# Mutational analysis of a nanobody designed against a plasmid stabilization system protein from Opitutae

Target sequence: MKKAVKIVPWVVSDDLQAIYDYHRCFSAEKAERILEEFDRIVALIELNPSLFHERDAGWRVYPFESGTYLLYYRELETMWLVAGVFHARRHPHWIRNLLGQRR

Starting nanobody: EVQLVESGGGLVQPGGSLRLSCAASGFRLKYARISWVRQAPGKGLEWVSYILGYNDDTNYADSVKGRFTISRDNSKNTLYLQMNSLRAEDTASYYCARFKARSDSYDVWGQGTLVTVSS

Structure prediction before any mutation:
Amino acid sequence: MKKAVKIVPWVVSDDLQAIYDYHRCFSAEKAERILEEFDRIVALIELNPSLFHERDAGWRVYPFESGTYLLYYRELETMWLVAGVFHARRHPHWIRNLLGQRR
Amino acid sequence: EVQLVESGGGLVQPGGSLRLSCAASGFRLKYARISWVRQAPGKGLEWVSYILGYNDDTNYADSVKGRFTISRDNSKNTLYLQMNSLRAEDTASYYCARFKARSDSYDVWGQGTLVTVSS
Repeated sequence: MKKAVKIVPWVVSDDLQAIYDYHRCFSAEKAERILEEFDRIVALIELNPSLFHERDAGWRVYPFESGTYLLYYRELETMWLVAGVFHARRHPHWIRNLLGQRR
Repeated sequence: EVQLVESGGGLVQPGGSLRLSCAASGFRLKYARISWVRQAPGKGLEWVSYILGYNDDTNYADSVKGRFTISRDNSKNTLYLQMNSLRAEDTASYYCARFKARSDSYDVWGQGTLVTVSS
């Protein structure tokens, strides 16, 4: 059986909200497109979660919005977990620390 | 401009039902965590329920479990609270609020809508 894909609440209430709020200041249309692309990436992971190889200490990384944002997900015992969406310029140590807190 | 606007409050008899609405603008409810919070006359704020964006996970205060139902219509960008089996102690101003996890607080509030449960 395929494992379900779950999205950590922080992705919704923090990561995506901050990205949307930022881009809406310049273009509501772009802010909407970024969220639509997030939806498509989640659907892609649901269909083929192993598409991307592990790149960062057990995390798989999907770049989107021309590489501006990185979506982090990983396999757990009972599910695939989407645990973060971060700007690509964020320091990798900061990202790893934050992901460790978001189990 | 980010806004939440509640509506649907009013006077209702004990045992009755009422549905509150919360219209959102300037952001998408699908990608947000929104709560209903109420304040009885002369009392502090009491959390009632939340719905988490994307997953549609919901949670309720013990005082309203089984009687209240939170829901969201993404196409209308509107949040609802269906209140059944209303009691006098449900009398309060009801607010919807957007939760911001980074600050562990609500960053956008509606103006509130008054619900009065009285014979």

The site on this plasmid stabilization system protein was largely helical. It combined nonpolar residues (P9, W10, V12, L16, L35, F38, V42 and, on a strand, I7) with polar ones including S13, D14, Q17, D21, R24, E32 and D39. The nanobody's CDR1 reached L35 and D39, CDR2 the region around I7 and P9, and CDR3 the stretch from W10 to D21.

The structures were modeled, so every effect on binding is a prediction and none a measurement. Numbering is sequential along each chain and follows no antibody scheme. All mutations were in the nanobody, and each variant was compared with the parent sequence, the best design up to that point.

## 1. R33→I/F99→Y

With R33→I in CDR1 and F99→Y in CDR3, predicted affinity was higher. R33 had only grazed target S13, whereas isoleucine rested against both P9 and S13, plausibly suiting the proline ring better than a charged side chain. Y99 remained peripheral, and binder A101 gained a backbone hydrogen bond to target D14. The mutations could not be credited separately, and both entered the parent sequence.

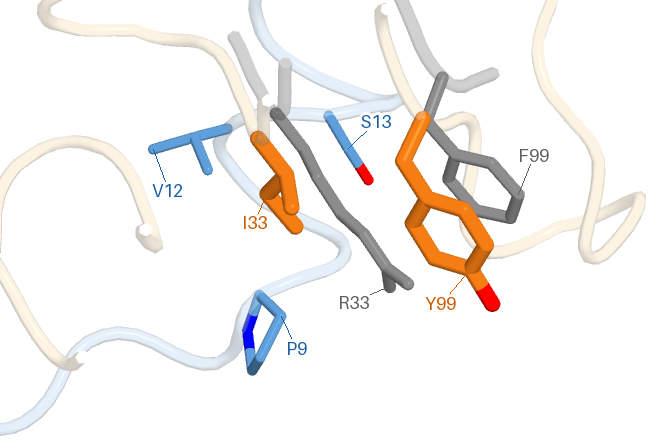
R33→I/F99→Y near target P9, V12 and S13, with old side chains in gray, new ones in orange and target residues in blue. Dashes in these pictures mark polar contacts in a single prediction; the discussion ignores those that don't recur across predictions.

## 2. Y31→F/A101→V

Y31→F/A101→V left predicted affinity essentially unchanged. In CDR1, phenylalanine gave up the hydrogen bond to target D39 but met L16 and F38 as well as L35. In CDR3, valine added target P9 to the existing W10 contact. The extra nonpolar contact may have offset the lost bond, and the parent sequence was retained.

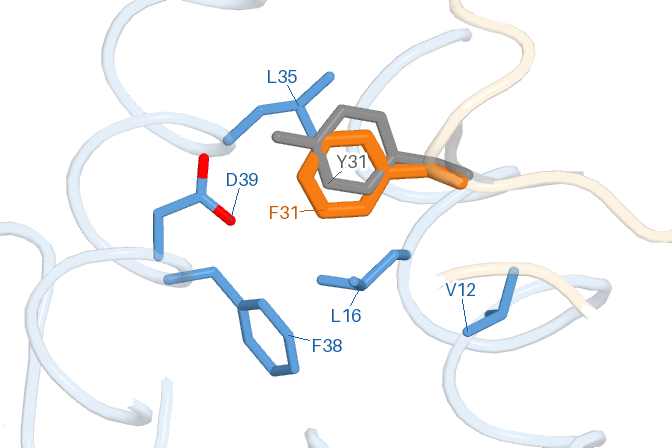
Y31→F with target V12, L16, L35, F38 and D39.

## 3. R102→H

The CDR3 mutation R102→H was expected neither to help nor to hurt, and was not adopted. Histidine kept the backbone hydrogen bond to target D14 and removed a close approach to the target's own positively charged R102. That repulsion apparently cost little.

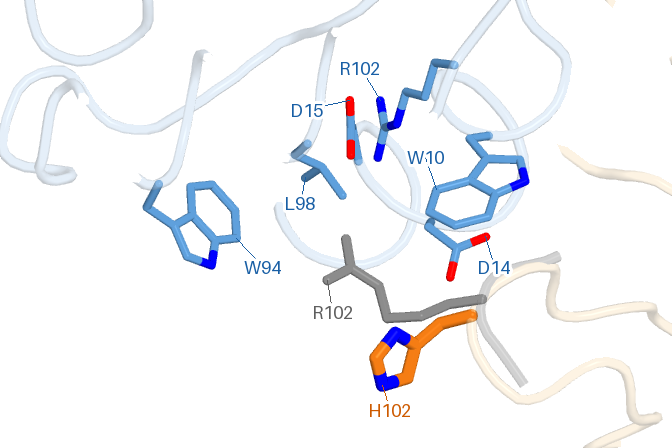
Binder R102→H with target W10, D14, W94 and R102.

## 4. Y54→M/K100→Y

The Y54→M/K100→Y variant was expected to be a much weaker binder, and could not be placed reliably on the target. In CDR2, Y54 had lain against target I7, F38 and V42 while hydrogen bonding to D39, a dual role that methionine is poorly equipped to fill. K100 in CDR3 had made only light contacts, although its replacement could also have contributed.

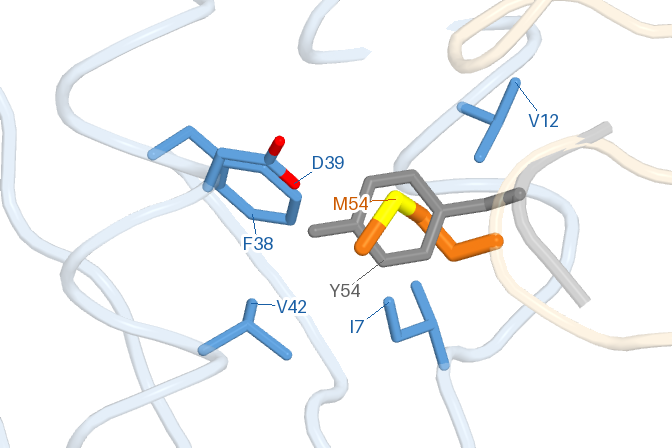
Y54→M with target I7, V12, F38, D39 and V42.

## 5. Y31→I/N55→Y

Predicted affinity fell with Y31→I/N55→Y. Isoleucine contacted target L16, Q17, Y20 and L35 but not D39, and binder R98 lost its hydrogen bond to Q17. In CDR2, Y55 replaced a marginal asparagine contact with packing against target K6 and I7 and hydrogen bonds to E46 and the V5 backbone. These gains at the edge seemingly failed to cover the losses nearer the center.

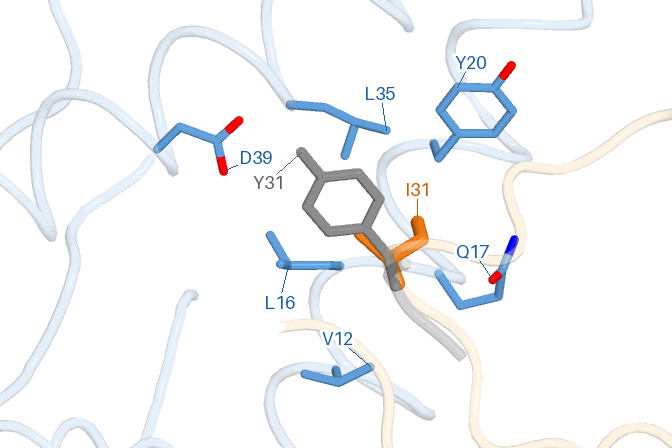
Y31→I with target L16, Q17, Y20, L35 and D39.

## 6. L52→V/R98→Y

L52→V/R98→Y was expected to hurt severely. No dependable complex emerged, leaving only the old contacts as evidence: L52 in CDR2 had touched target P9, and R98 in CDR3 had both packed against and hydrogen bonded to Q17. Either substitution might have been responsible.

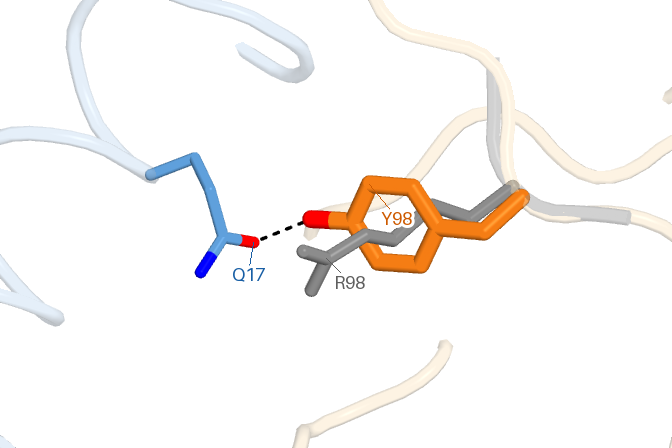
R98→Y with target Q17.

## 7. Y31→F

On its own, Y31→F gave about the same predicted affinity as the parent sequence, which was kept. The ring lost its hydrogen bond to target D39 but touched L16, L35, F38 and D39, while its backbone bonded to Q17. The hydroxyl thus appeared dispensable when the ring remained. By comparison with variant 2, A101→V was probably also near neutral.

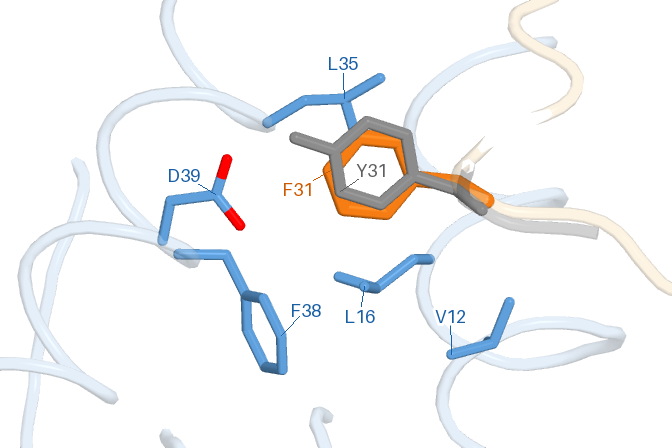
Y31→F with target V12, L16, L35, F38 and D39.

## 8. N55→G/A101→L

Combining N55→G with A101→L lowered predicted affinity. Glycine abandoned the faint contacts with target K6 and I7. Leucine kept W10 and D14 and reached P9, but binder I33 lost its own P9 contact. Competition for the proline or a more flexible CDR2 could explain the decline.

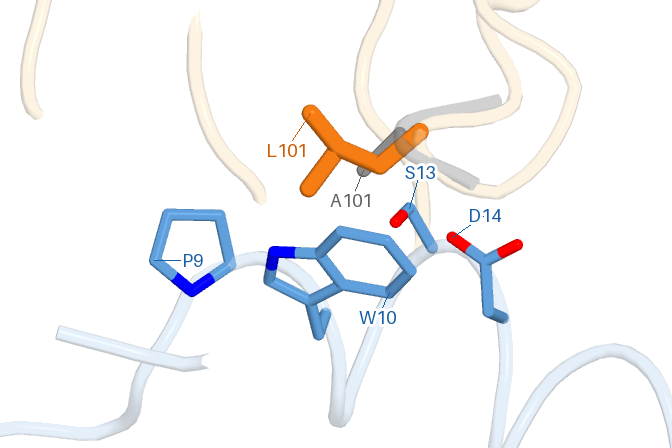
A101→L with target P9, W10, S13 and D14.

## 9. R98→G

R98→G alone was expected to make a far weaker binder, and its position on the target became uncertain. Glycine removed the entire side chain that had engaged target Q17. Since that arginine had also formed a salt bridge with D21 in the starting design, it appeared to anchor CDR3 to this polar patch.

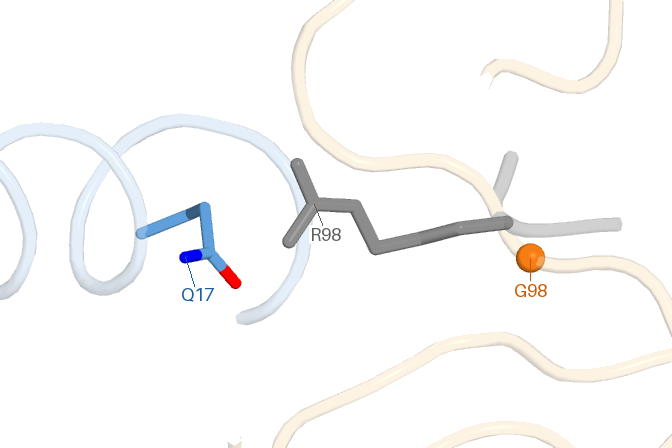
R98→G with target Q17.

## 10. R98→T

Predicted affinity dropped sharply with R98→T, and modeling found no trustworthy arrangement. Threonine can donate a hydrogen bond, but it is uncharged and was probably too short to reproduce the arginine's contact with target Q17.

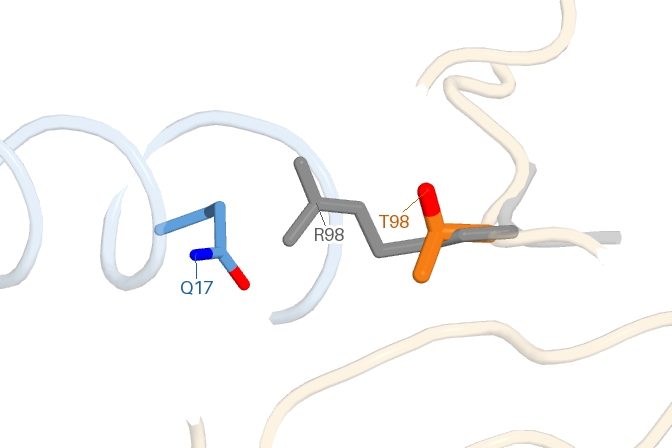
R98→T with target Q17.

## 11. Y31→R/R102→K

Y31→R/R102→K was expected to hurt. R31 formed salt bridges with target E32 and D39, but binder R28 lost its bridge to E32, so the gain was partly an exchange. K102 retained the backbone bond to target D14 and touched W10. Charge may have been a poor substitute for the ring at 31, though the lysine's effect was not isolated.

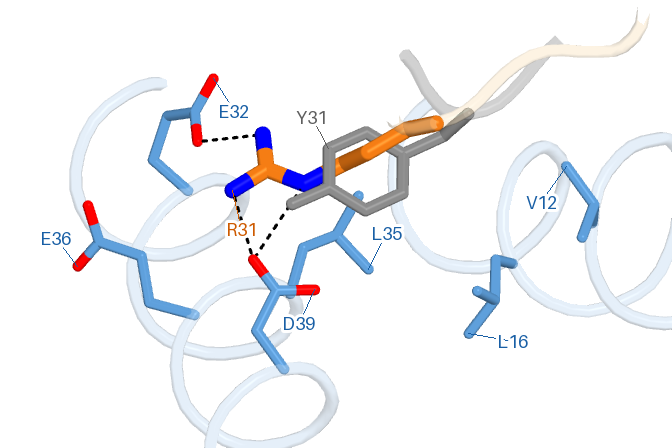
Y31→R with target L16, E32, L35, E36 and D39.

## 12. G53→P

In CDR2, G53→P made no appreciable difference to predicted affinity. Glycine had lacked a consistent contact, whereas proline met target V12. The loop seemed to tolerate the rigid residue without profiting from it, and the mutation was left out.

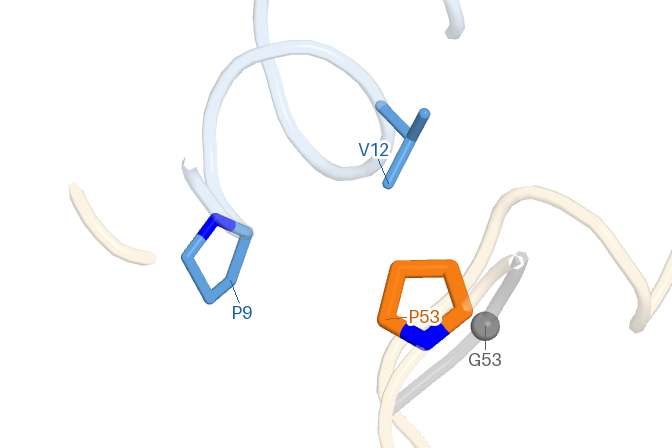
G53→P with target P9 and V12.

## 13. Y31→V/N55→M

The Y31→V/N55→M variant was expected to be a weaker binder. Valine touched target L16, Q17 and L35 but lost D39, and methionine settled against I7. Binder R98 no longer engaged Q17. Together with variant 5, this suggested that a branched residue at 31 disturbed the arginine, although both variants also altered position 55.

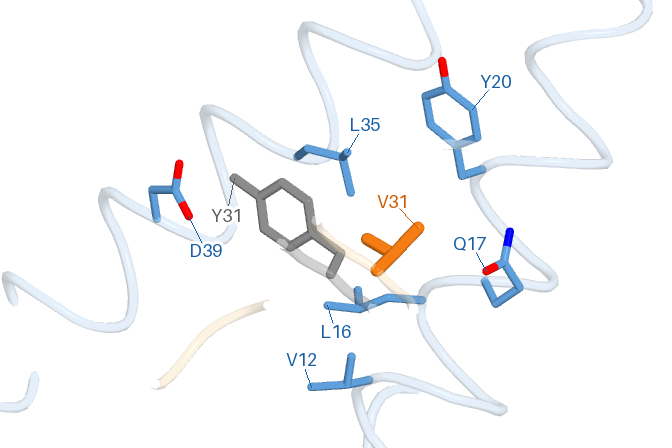
Y31→V with target L16, Q17, Y20, L35 and D39.

## 14. Y31→A/Y54→W

Y31→A/Y54→W greatly reduced predicted affinity and yielded no credible binding geometry. Both tyrosines had hydrogen bonded to target D39 and covered neighboring nonpolar residues. Alanine removed one ring, and tryptophan may have been too bulky for the other's place, but their separate costs were unknown.

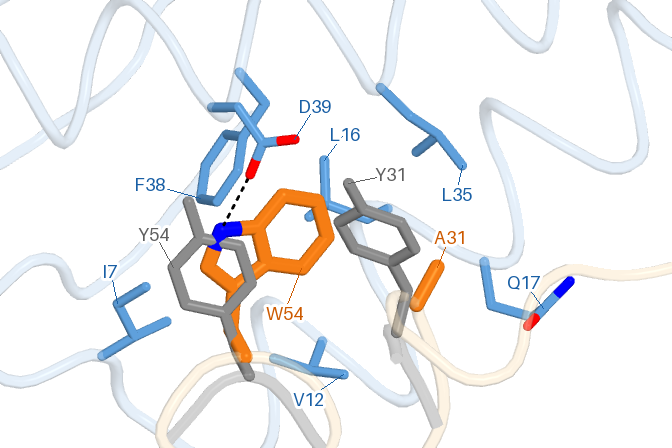
Y31→A/Y54→W with target I7, L16, L35, F38 and D39.

## 15. K100→S

K100→S was expected to hurt. The lysine had merely brushed target S13, D14 and Q17, and serine held no lasting contact. Binder A101 also lost its backbone bond to D14, suggesting that K100 supported the loop's shape or supplied useful charge near the aspartate.

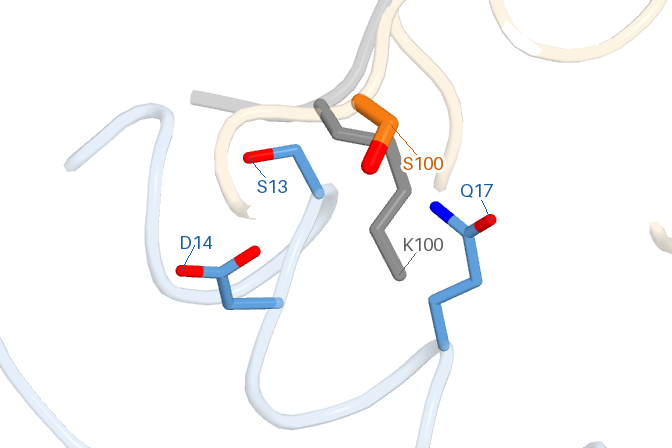
K100→S with target S13, D14 and Q17.

## 16. R98→S

With R98→S, predicted affinity was far lower and the complex could not be modeled with confidence. As with threonine, a small hydroxyl side chain apparently could not replace the long, charged one beside target Q17.

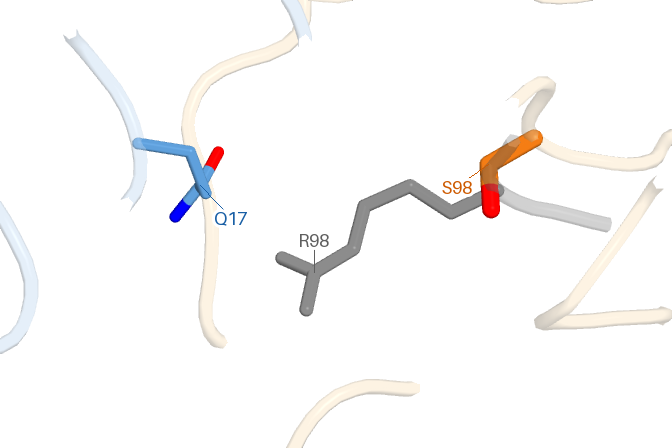
R98→S with target Q17.

## 17. L52→W/A101→L

The L52→W/A101→L variant was expected to bind more weakly. Tryptophan touched only target P9, as leucine had, while L101 again reached P9 and binder I33 again lost it. Binder R28 also lost its salt bridge to E32. Crowding around the proline was plausible, but could not be assigned to either mutation alone.

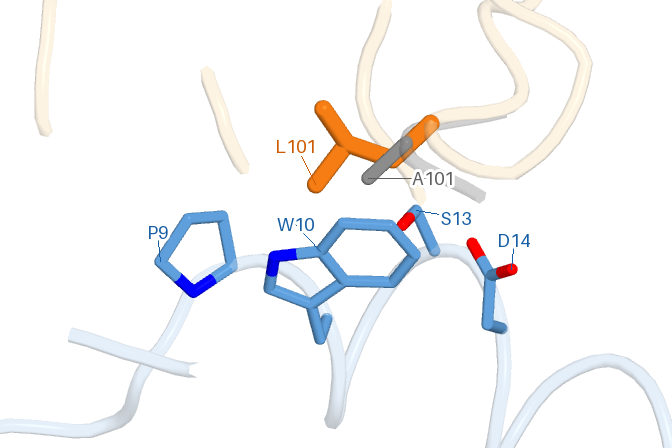
A101→L with target P9, W10, S13 and D14.

## 18. A101→H

A101→H was expected to make a much stronger binder and joined the parent sequence. Like alanine, histidine contacted target W10 and bonded to D14 through its backbone. Its flat ring may have suited the tryptophan better than aliphatic side chains did. Binder Y31 also gained contact with V12 and a backbone bond to S13, although I33 lost P9. The contacts only partly explained so large an effect.

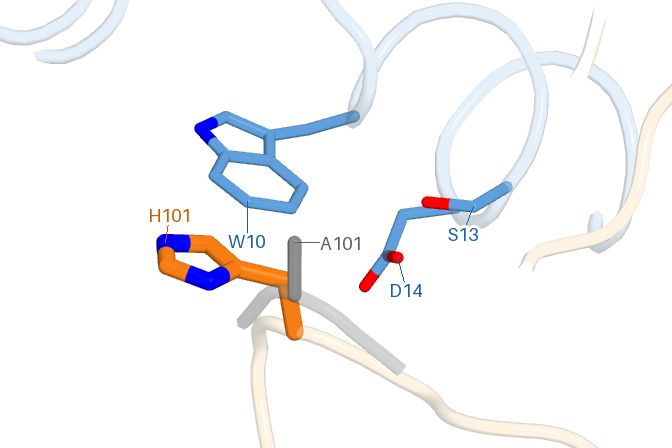
A101→H with target W10, S13 and D14.

## 19. L52→N

L52→N raised predicted affinity and was retained. Leucine had rested against target P9, whereas asparagine only skimmed P9 and V12. Binder I33 regained P9 and Y99 reached W10, while Y31 lost its recent gains. Looser contact at 52 may have let neighboring residues settle, though this remained an inference.

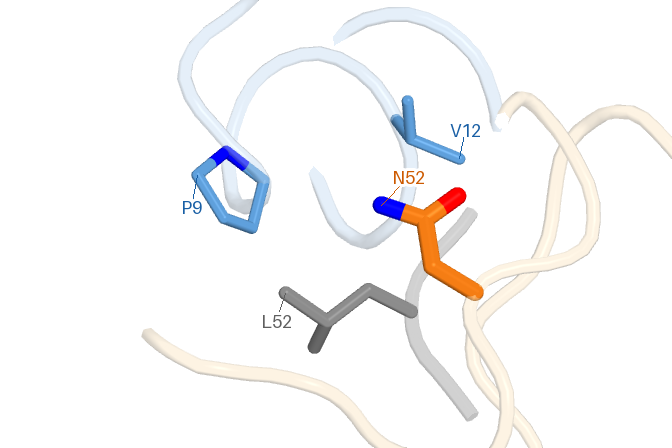
L52→N with target P9 and V12.

## Resulting design and preferences of the target

The best design carried R33→I/L52→N/F99→Y/A101→H. Its interface was modeled with confidence, and its predicted affinity was far higher than that of the starting nanobody.

Final sequence: EVQLVESGGGLVQPGGSLRLSCAASGFRLKYAIISWVRQAPGKGLEWVSYINGYNDDTNYADSVKGRFTISRDNSKNTLYLQMNSLRAEDTASYYCARYKHRSDSYDVWGQGTLVTVSS

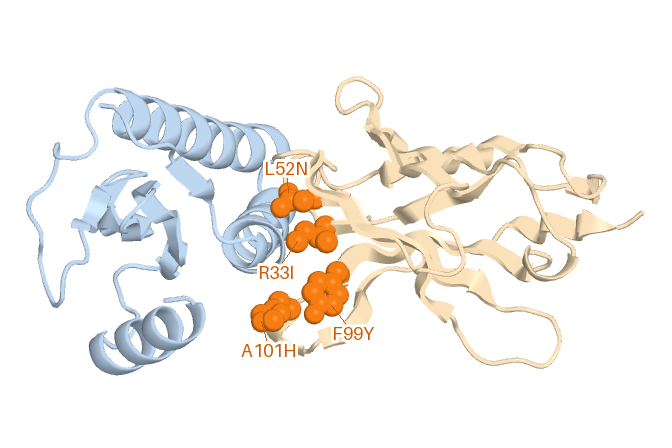
The whole final complex, with the target in pale blue, the binder in pale orange and side chains differing from the start as orange spheres.

The predictions favored arginine at binder position 98, facing target Q17 and D21, and aromatic residues around target D39: tyrosine at 54, also covering I7 and F38, and tyrosine or phenylalanine at 31, against L16 and L35. Binder K30 added a salt bridge to D39 but was never varied. Around target P9 and W10, the predictions favored histidine at 101 and asparagine at 52, together with the jointly introduced I33 and Y99. Lysine at 100 was preferred to serine, while binder position 102 bonded to D14 through its backbone and tolerated histidine.

The clearest change to avoid was shortening R98. Replacing Y54, removing the ring at 31, altering N55 and adding bulk near target P9 with W52 or L101 also accompanied lower predicted affinity, though only in paired mutations.